# Side-chain substitutions in a minibinder for calcyphosin

Target, calcyphosin: MDAVDATIERLRAECLSRGVSGIQSLARFFRRLDQDKSRALDARELRRGLAELGMALDEAEAEGMCKRWDRDGSGTLDLEEFLRALRPPMSQAREAIIAAAFAKLDRNGDGVVTVDDLREVYSGRAHPKVRSGEWTEDEVLRHFLDNFDSPEKDGQVTLAEFQDYYSGLSTSMDTDEEFVAMMTHAWQL

Starting binder: SPKFKESDLSFLFIEFLILFQKYAPDDKELLEEVKEAYREAIEDPELGERFYELYAEFLKRIQ

In silico complex, binder last:
Amino acid sequence: MDAVDATIERLRAECLSRGVSGIQSLARFFRRLDQDKSRALDARELRRGLAELGMALDEAEAEGMCKRWDRDGSGTLDLEEFLRALRPPMSQAREAIIAAAFAKLDRNGDGVVTVDDLREVYSGRAHPKVRSGEWTEDEVLRHFLDNFDSPEKDGQVTLAEFQDYYSGLSTSMDTDEEFVAMMTHAWQL
Amino acid sequence: SPKFKESDLSFLFIEFLILFQKYAPDDKELLEEVKEAYREAIEDPELGERFYELYAEFLKRIQ
């Protein structure tokens, strides 16, 4: 195991120790910092961002990571490749069914899922709060999507946000067969 | 009680897992009990009421 692999494994473990949504929270934080759409962080920005989250990263570790995920030779780290590396490993079967679910929901292929897309697949009618009259069916769908969405809560879920969430959720399911069956039933795949 | 469709049960189960991880991640007994109820409901939809009641009770707990 090389030093960069050890660093990423430590950061992953630290994120997961903060709860199952720890990877998603870190991902949202760094995507917010990338407001200028550069998609790139230098070692200083990486260290500073992690320090704000309470995670220690020394200069050598940050330089190594920036070299490992340097997409263009600039010495800067590709943000989305870094976030992908933090995700717990998932089997090919789980990754495939997650992608299939997203593809079914993303009906026009623009890379974003909305409440309108979700409504075509699921109605919310069975939800306890709908049956009690406390929520409308649409409110069920909006609350569900809010769990995948960025802090802006704009009702648009990207494939990356969908994958981030299911990587954390995946640890609650013991076998690939159970995970695949759950996703297949839920999204009628 | 009404019969439950597999898609409804599975959507509610996914929502349970999401909320569980957010509000009660250390309650392993609850997780296993709900997982068992979900498995039973998928194999025999007439057993869906147990899963549904566990999920509804969990929603009240986390309000």

All structures and changes in binding described here are computational predictions rather than measurements.

## The first helix and its neighbours

The first mutant combines F11H, Q21W and K35L, and ranks far worse than the starting design, our baseline. Binder Phe11 rests against target Tyr122, Phe144 and Trp187; histidine keeps only Tyr122 and hydrogen-bonds to the Val121 backbone. Trp21 gives up glutamine's hydrogen bonds to target Gly168 and Ser172, while Leu35 loses lysine's bond to Ser172 and salt bridge to Asp174. The binder also shifts, and the blame cannot be divided.

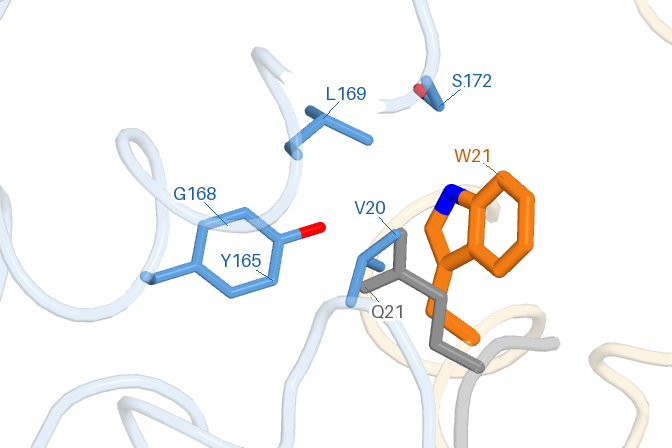
Q21W beside target Val20, Gly168, Leu169 and Ser172, with the old side chain gray, the new one orange and target residues blue. The close-ups each come from a single predicted structure, whose polar contacts are dashed; only those that persist from model to model count as bonds in the text.

P2Y, in the binder's N-terminal loop, scores below the baseline. Proline has no lasting contact, and tyrosine only grazes target Arg125, Ala126 and Arg131. Farther away, binder Ile18 loses target Phe148, but the contacts offer no clear explanation.

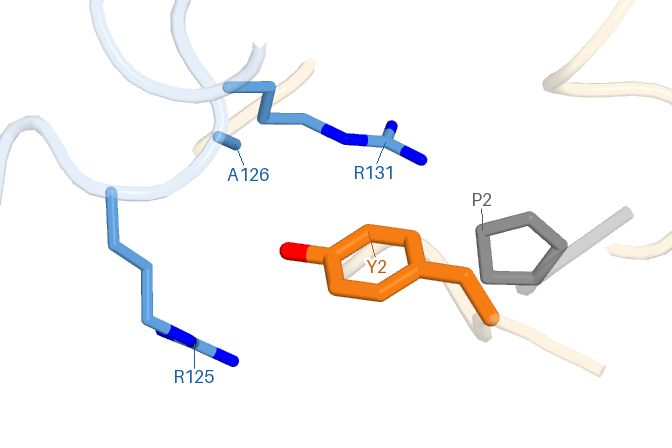
P2Y near target Arg125, Ala126 and Arg131.

With Y52V, in the third helix, the ranking is essentially unchanged. Tyrosine hydrogen-bonds to the backbone of target Ala126 and lies against Pro128 and Arg131, whereas valine keeps only Arg131. The ring and hydroxyl appear dispensable, though the substitution is not kept here.

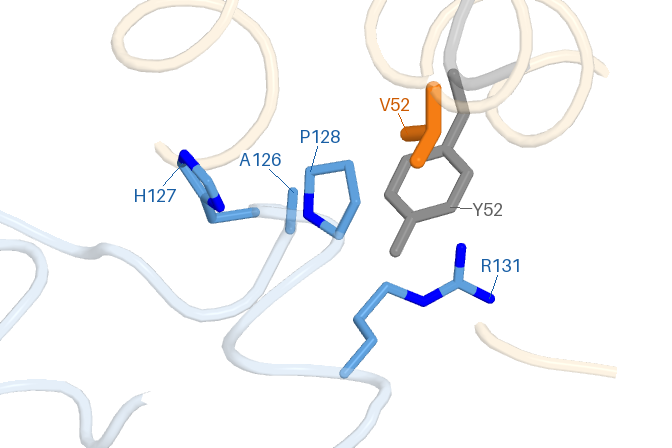
Y52V with target Ala126, Pro128 and Arg131.

A mutant carrying F11Y, L17S and Q21M falls far below the baseline. Tyr11 reaches target Val140 and Leu141 but leaves Trp187. Ser17 trades leucine's nonpolar contact with target Leu169 for hydrogen bonds to Tyr165, and Met21 cannot reproduce glutamine's bonds to Gly168 and Ser172. Binder Glu6 and Ser10 also lose target His185, so the disturbance runs along the helix.

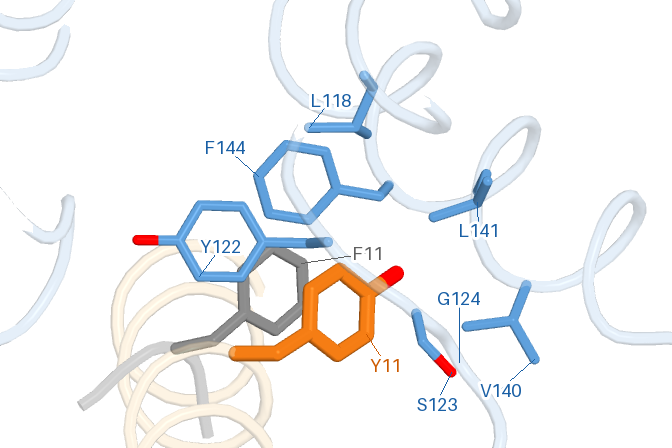
F11Y among target Tyr122, Val140, Leu141 and Phe144.

Together, P2Y, K5Q and D8Q rank worse. Gln5 removes a positive charge near target Arg125, but Gln8 gives up aspartate's salt bridge to that same arginine, retaining only contact with Ala126. Tyr2 makes no lasting contact. Since P2Y alone also scores lower, the glutamines need not be responsible.

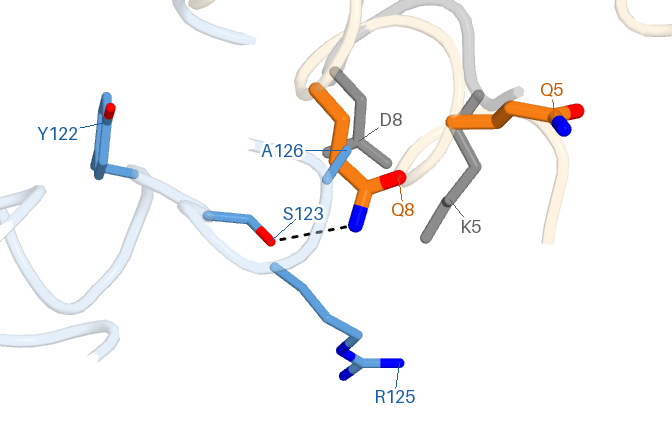
D8Q and K5Q near target Ser123, Arg125 and Ala126.

## The nonpolar face and its edges

The combination of L12M, F13V and Y38L scores below the baseline. Binder Leu12 lies against target His127 and Phe13 against Met173 and Met182; their replacements merely brush Pro128 and Ala186, respectively. In the second helix, Leu38 loses tyrosine's faint contact with target Met182 and His185. Valine is plausibly too short to cover the methionines, although its effect is not isolated.

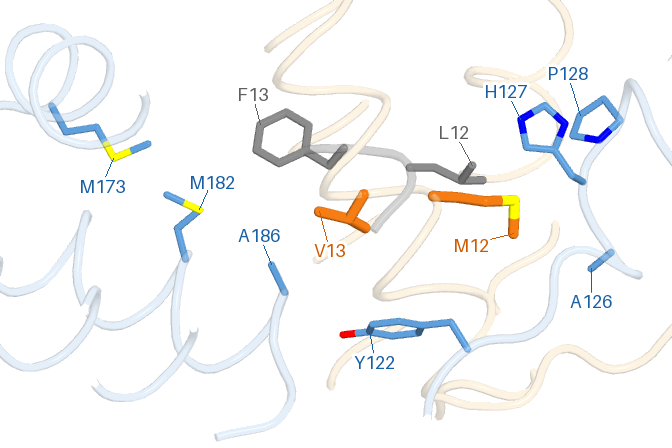
L12M and F13V with target His127, Pro128, Met173, Met182 and Ala186.

E6D, F11V and Y55R likewise rank worse, and the binder moves on the target. The shorter Asp6 loses glutamate's hydrogen bond to target His185 and meets Gln188 instead. Val11 touches only Phe144 of the three aromatic target residues. Arg55 preserves tyrosine's hydrogen bond to target His127 but not its contact with Pro128. Reduced nonpolar coverage may contribute to the decline.

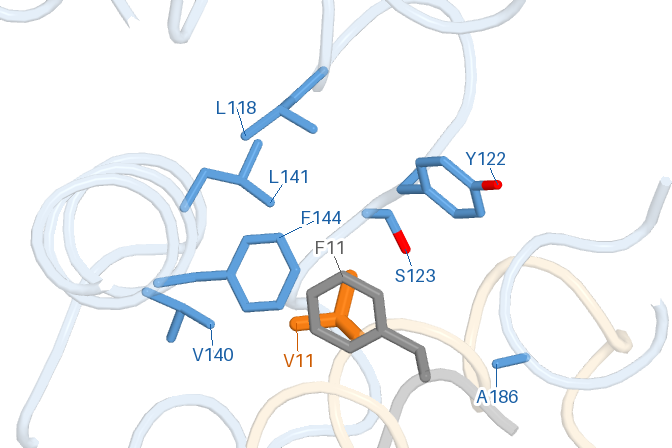
F11V near target Tyr122, Phe144 and Ala186.

K5W scores level with the baseline and is not retained. It removes the positive charge near target Arg125, but tryptophan finds no steady partner. The apparent repulsion therefore seems to cost little, or its relief is offset by losses elsewhere, such as binder Glu6's bond to target His185.

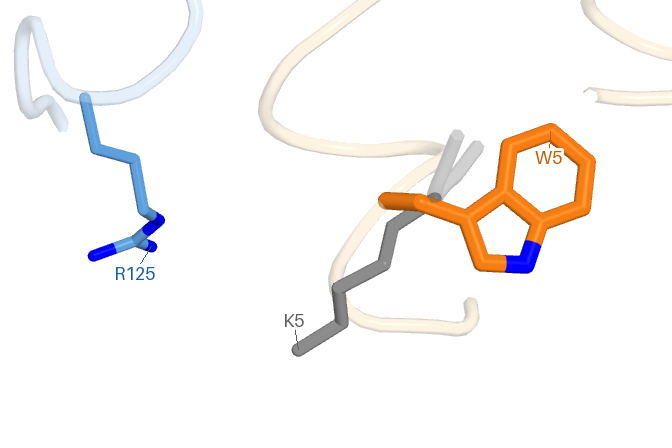
K5W near target Arg125.

The mutant with F11Y, L17K and L59F ranks worse. This time Tyr11 hydrogen-bonds to the backbones of target Val121 and Ala186 and leaves Phe144. Lys17 keeps target Leu169 and adds bonds to Ser172, while Phe59 exchanges Pro128 for His127, Lys129 and Trp135. These new contacts do not explain the decline. Every mutant replacing binder Phe11 has lost ground, though always with other substitutions present.

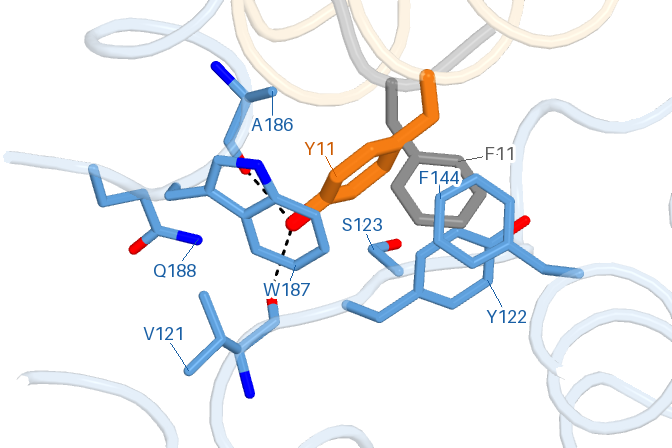
F11Y among target Val121, Tyr122, Ala186 and Trp187.

## Around the target's Arg125 loop

K5R, E6R and D8S leave the ranking about where it was, and are set aside. Arg5 has no stable contact, Arg6 touches target His185 without glutamate's hydrogen bond, and Ser8 loses the salt bridge to Arg125. Neither polar interaction seems essential, although a new bond from binder Glu15 to target Tyr122 may compensate.

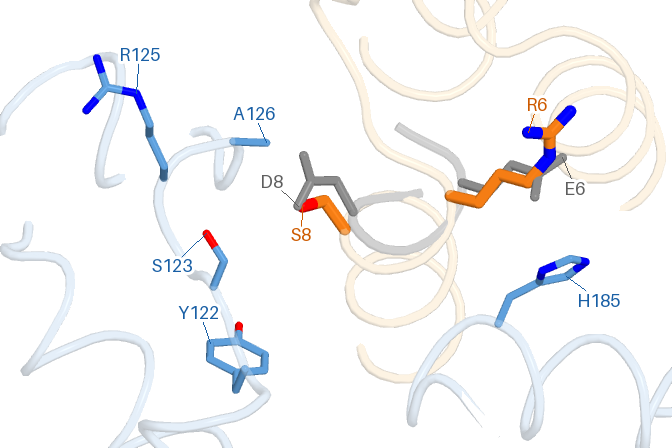
D8S and E6R with target Ser123, Arg125, Ala126 and His185.

Combining K5D, D8W and Y52R gives a mutant that scores far below the baseline. No reliable bound arrangement is predicted, so its contacts cannot be read. Tryptophan might crowd the loop where Asp8 paired with target Arg125, and Arg52 might be repelled by target Arg131, but both ideas are conjecture.

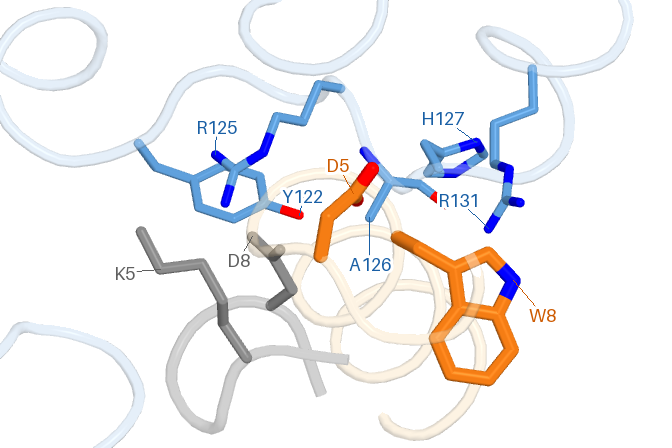
D8W and K5D laid onto the baseline's pose, near target Arg125, Ala126 and Arg131.

## The middle of the first helix

I18A ranks better and becomes the new baseline. Isoleucine sits against target Phe144, Asn147, Phe148 and Tyr165, whereas alanine only skims Val20, Tyr165 and Leu169. Meanwhile, binder Ile14 leaves target Phe144 and gains Leu169, and Phe11 gains Ala186. One inference is that the branched side chain hinders the helix from settling; alanine also favors helix formation. As the only substitution, it earns the credit despite contacting less itself.

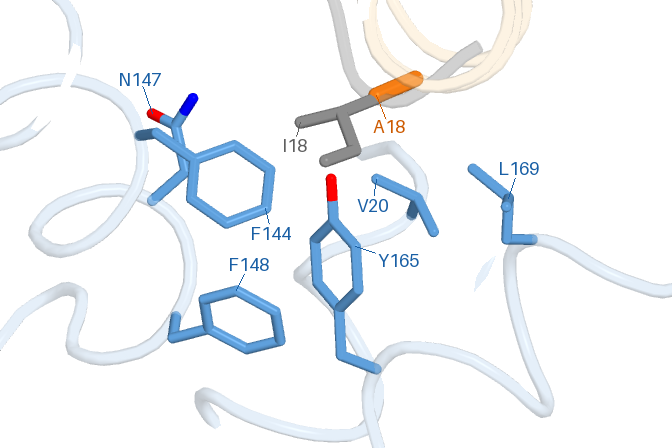
I18A with target Val20, Phe144, Asn147, Phe148, Tyr165 and Leu169.

Adding K5H, I14M and Y52V produces a mutant that scores above this baseline, and all three are carried forward. Met14 retains isoleucine's contacts with target Tyr166, Leu169 and Met182 and extends to Met183 and Ala186, as suits a flexible chain on a nonpolar surface. His5 leaves target Arg125. Val52 loses Pro128 but keeps Arg131, which gains a salt bridge from binder Glu49. Since Y52V alone was neutral earlier, Met14 is a plausible but unproven contributor.

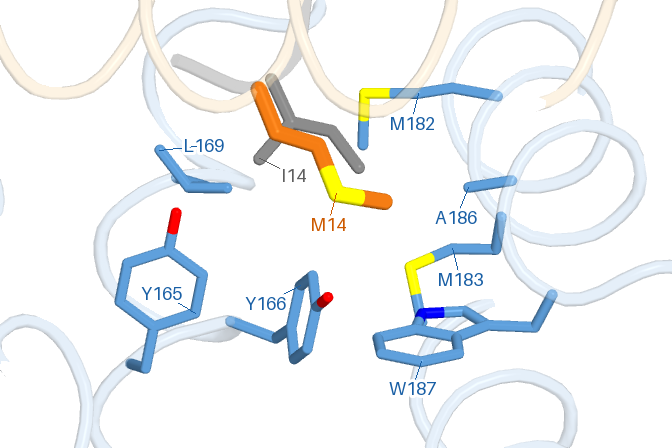
I14M among target Tyr166, Leu169, Met182, Met183 and Ala186.

## Along target Arg125 to Pro128

The mutant with D8E, L12T and L19D ranks better than the updated baseline and replaces it. Glu8 keeps the salt bridge to target Arg125 and lays its longer chain against that residue, losing a hydrogen bond to Ser123. Thr12 preserves leucine's contacts with target Ala126 and His127 and adds a bond to the His127 backbone. Binder position 19 has no steady contact before or after. A closer fit to the loop may help, but no substitution is isolated.

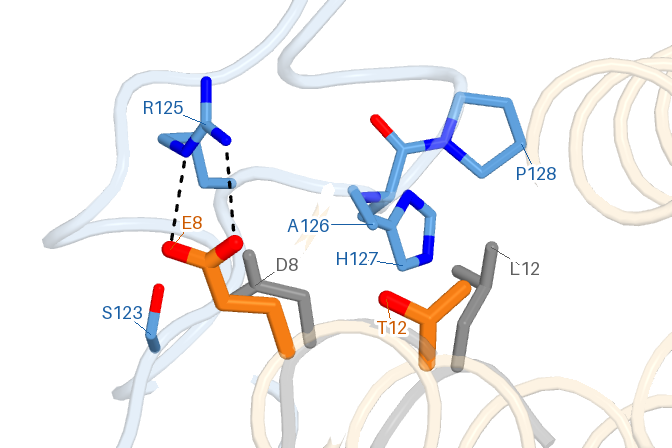
D8E and L12T beside target Ser123, Arg125, Ala126 and His127.

T12A scores about the same as that baseline, so threonine stays. Alanine keeps target Ala126 but loses His127 and the backbone hydrogen bond, while binder Glu15 gains a bond to target Asn147. Threonine's hydroxyl is therefore unlikely to account for the preceding gain by itself.

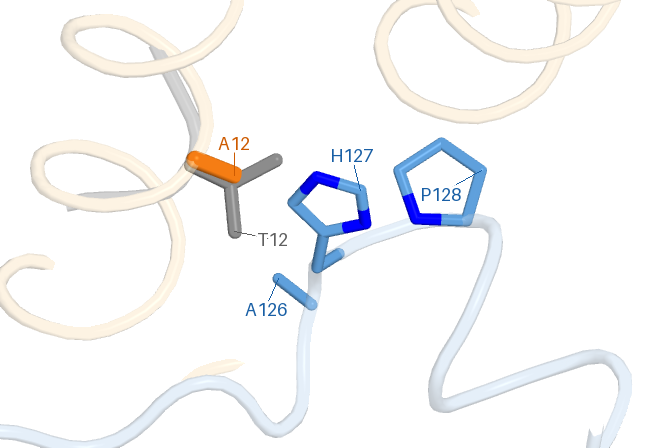
T12A with target Ala126, His127 and Pro128.

## The interface as a whole

The best design carries K5H, D8E, L12T, I14M, I18A, L19D and Y52V. It ranks far better than the starting binder, and its interface is predicted with confidence.

Final binder: SPKFHESELSFTFMEFLADFQKYAPDDKELLEEVKEAYREAIEDPELGERFVELYAEFLKRIQ

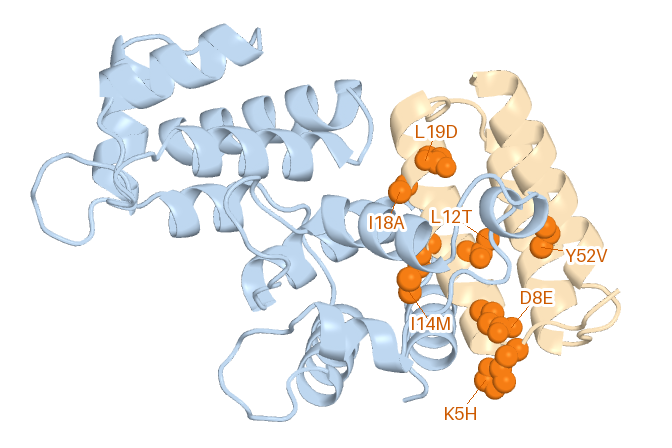
The final complex, with the target pale blue, the binder pale orange and side chains that differ from the start as orange spheres.

The predictions favor a first helix with a nonpolar face. Binder Phe11 meets target Val121, Tyr122, Ala186 and Trp187, Phe13 covers Met173 and Met182, and Met14 reaches Tyr166, Leu169 and Met182. Nearby, position 18 does better small, and alanine there is the only improvement traced to a single substitution.

Around this core, the favored design keeps polar partners: binder Gln21 for target Gly168 and Ser172, Lys35 for Asp174 and Glu178, and acidic residues at 8 and 49 for Arg125 and Arg131. Binder Tyr55 and Leu59 cover target Pro128. Position 12 accepts threonine or alanine, position 52 needs no more than valine, and position 5 tolerates varied side chains.

The predictions argue against tyrosine at binder position 2 and restoring isoleucine at 18. On the weaker evidence of combined substitutions, they also discourage replacing Phe11 or Leu17, shrinking Phe13, removing the hydrogen bonds of Gln21 or Lys35, and pairing tryptophan at 8 with arginine at 52.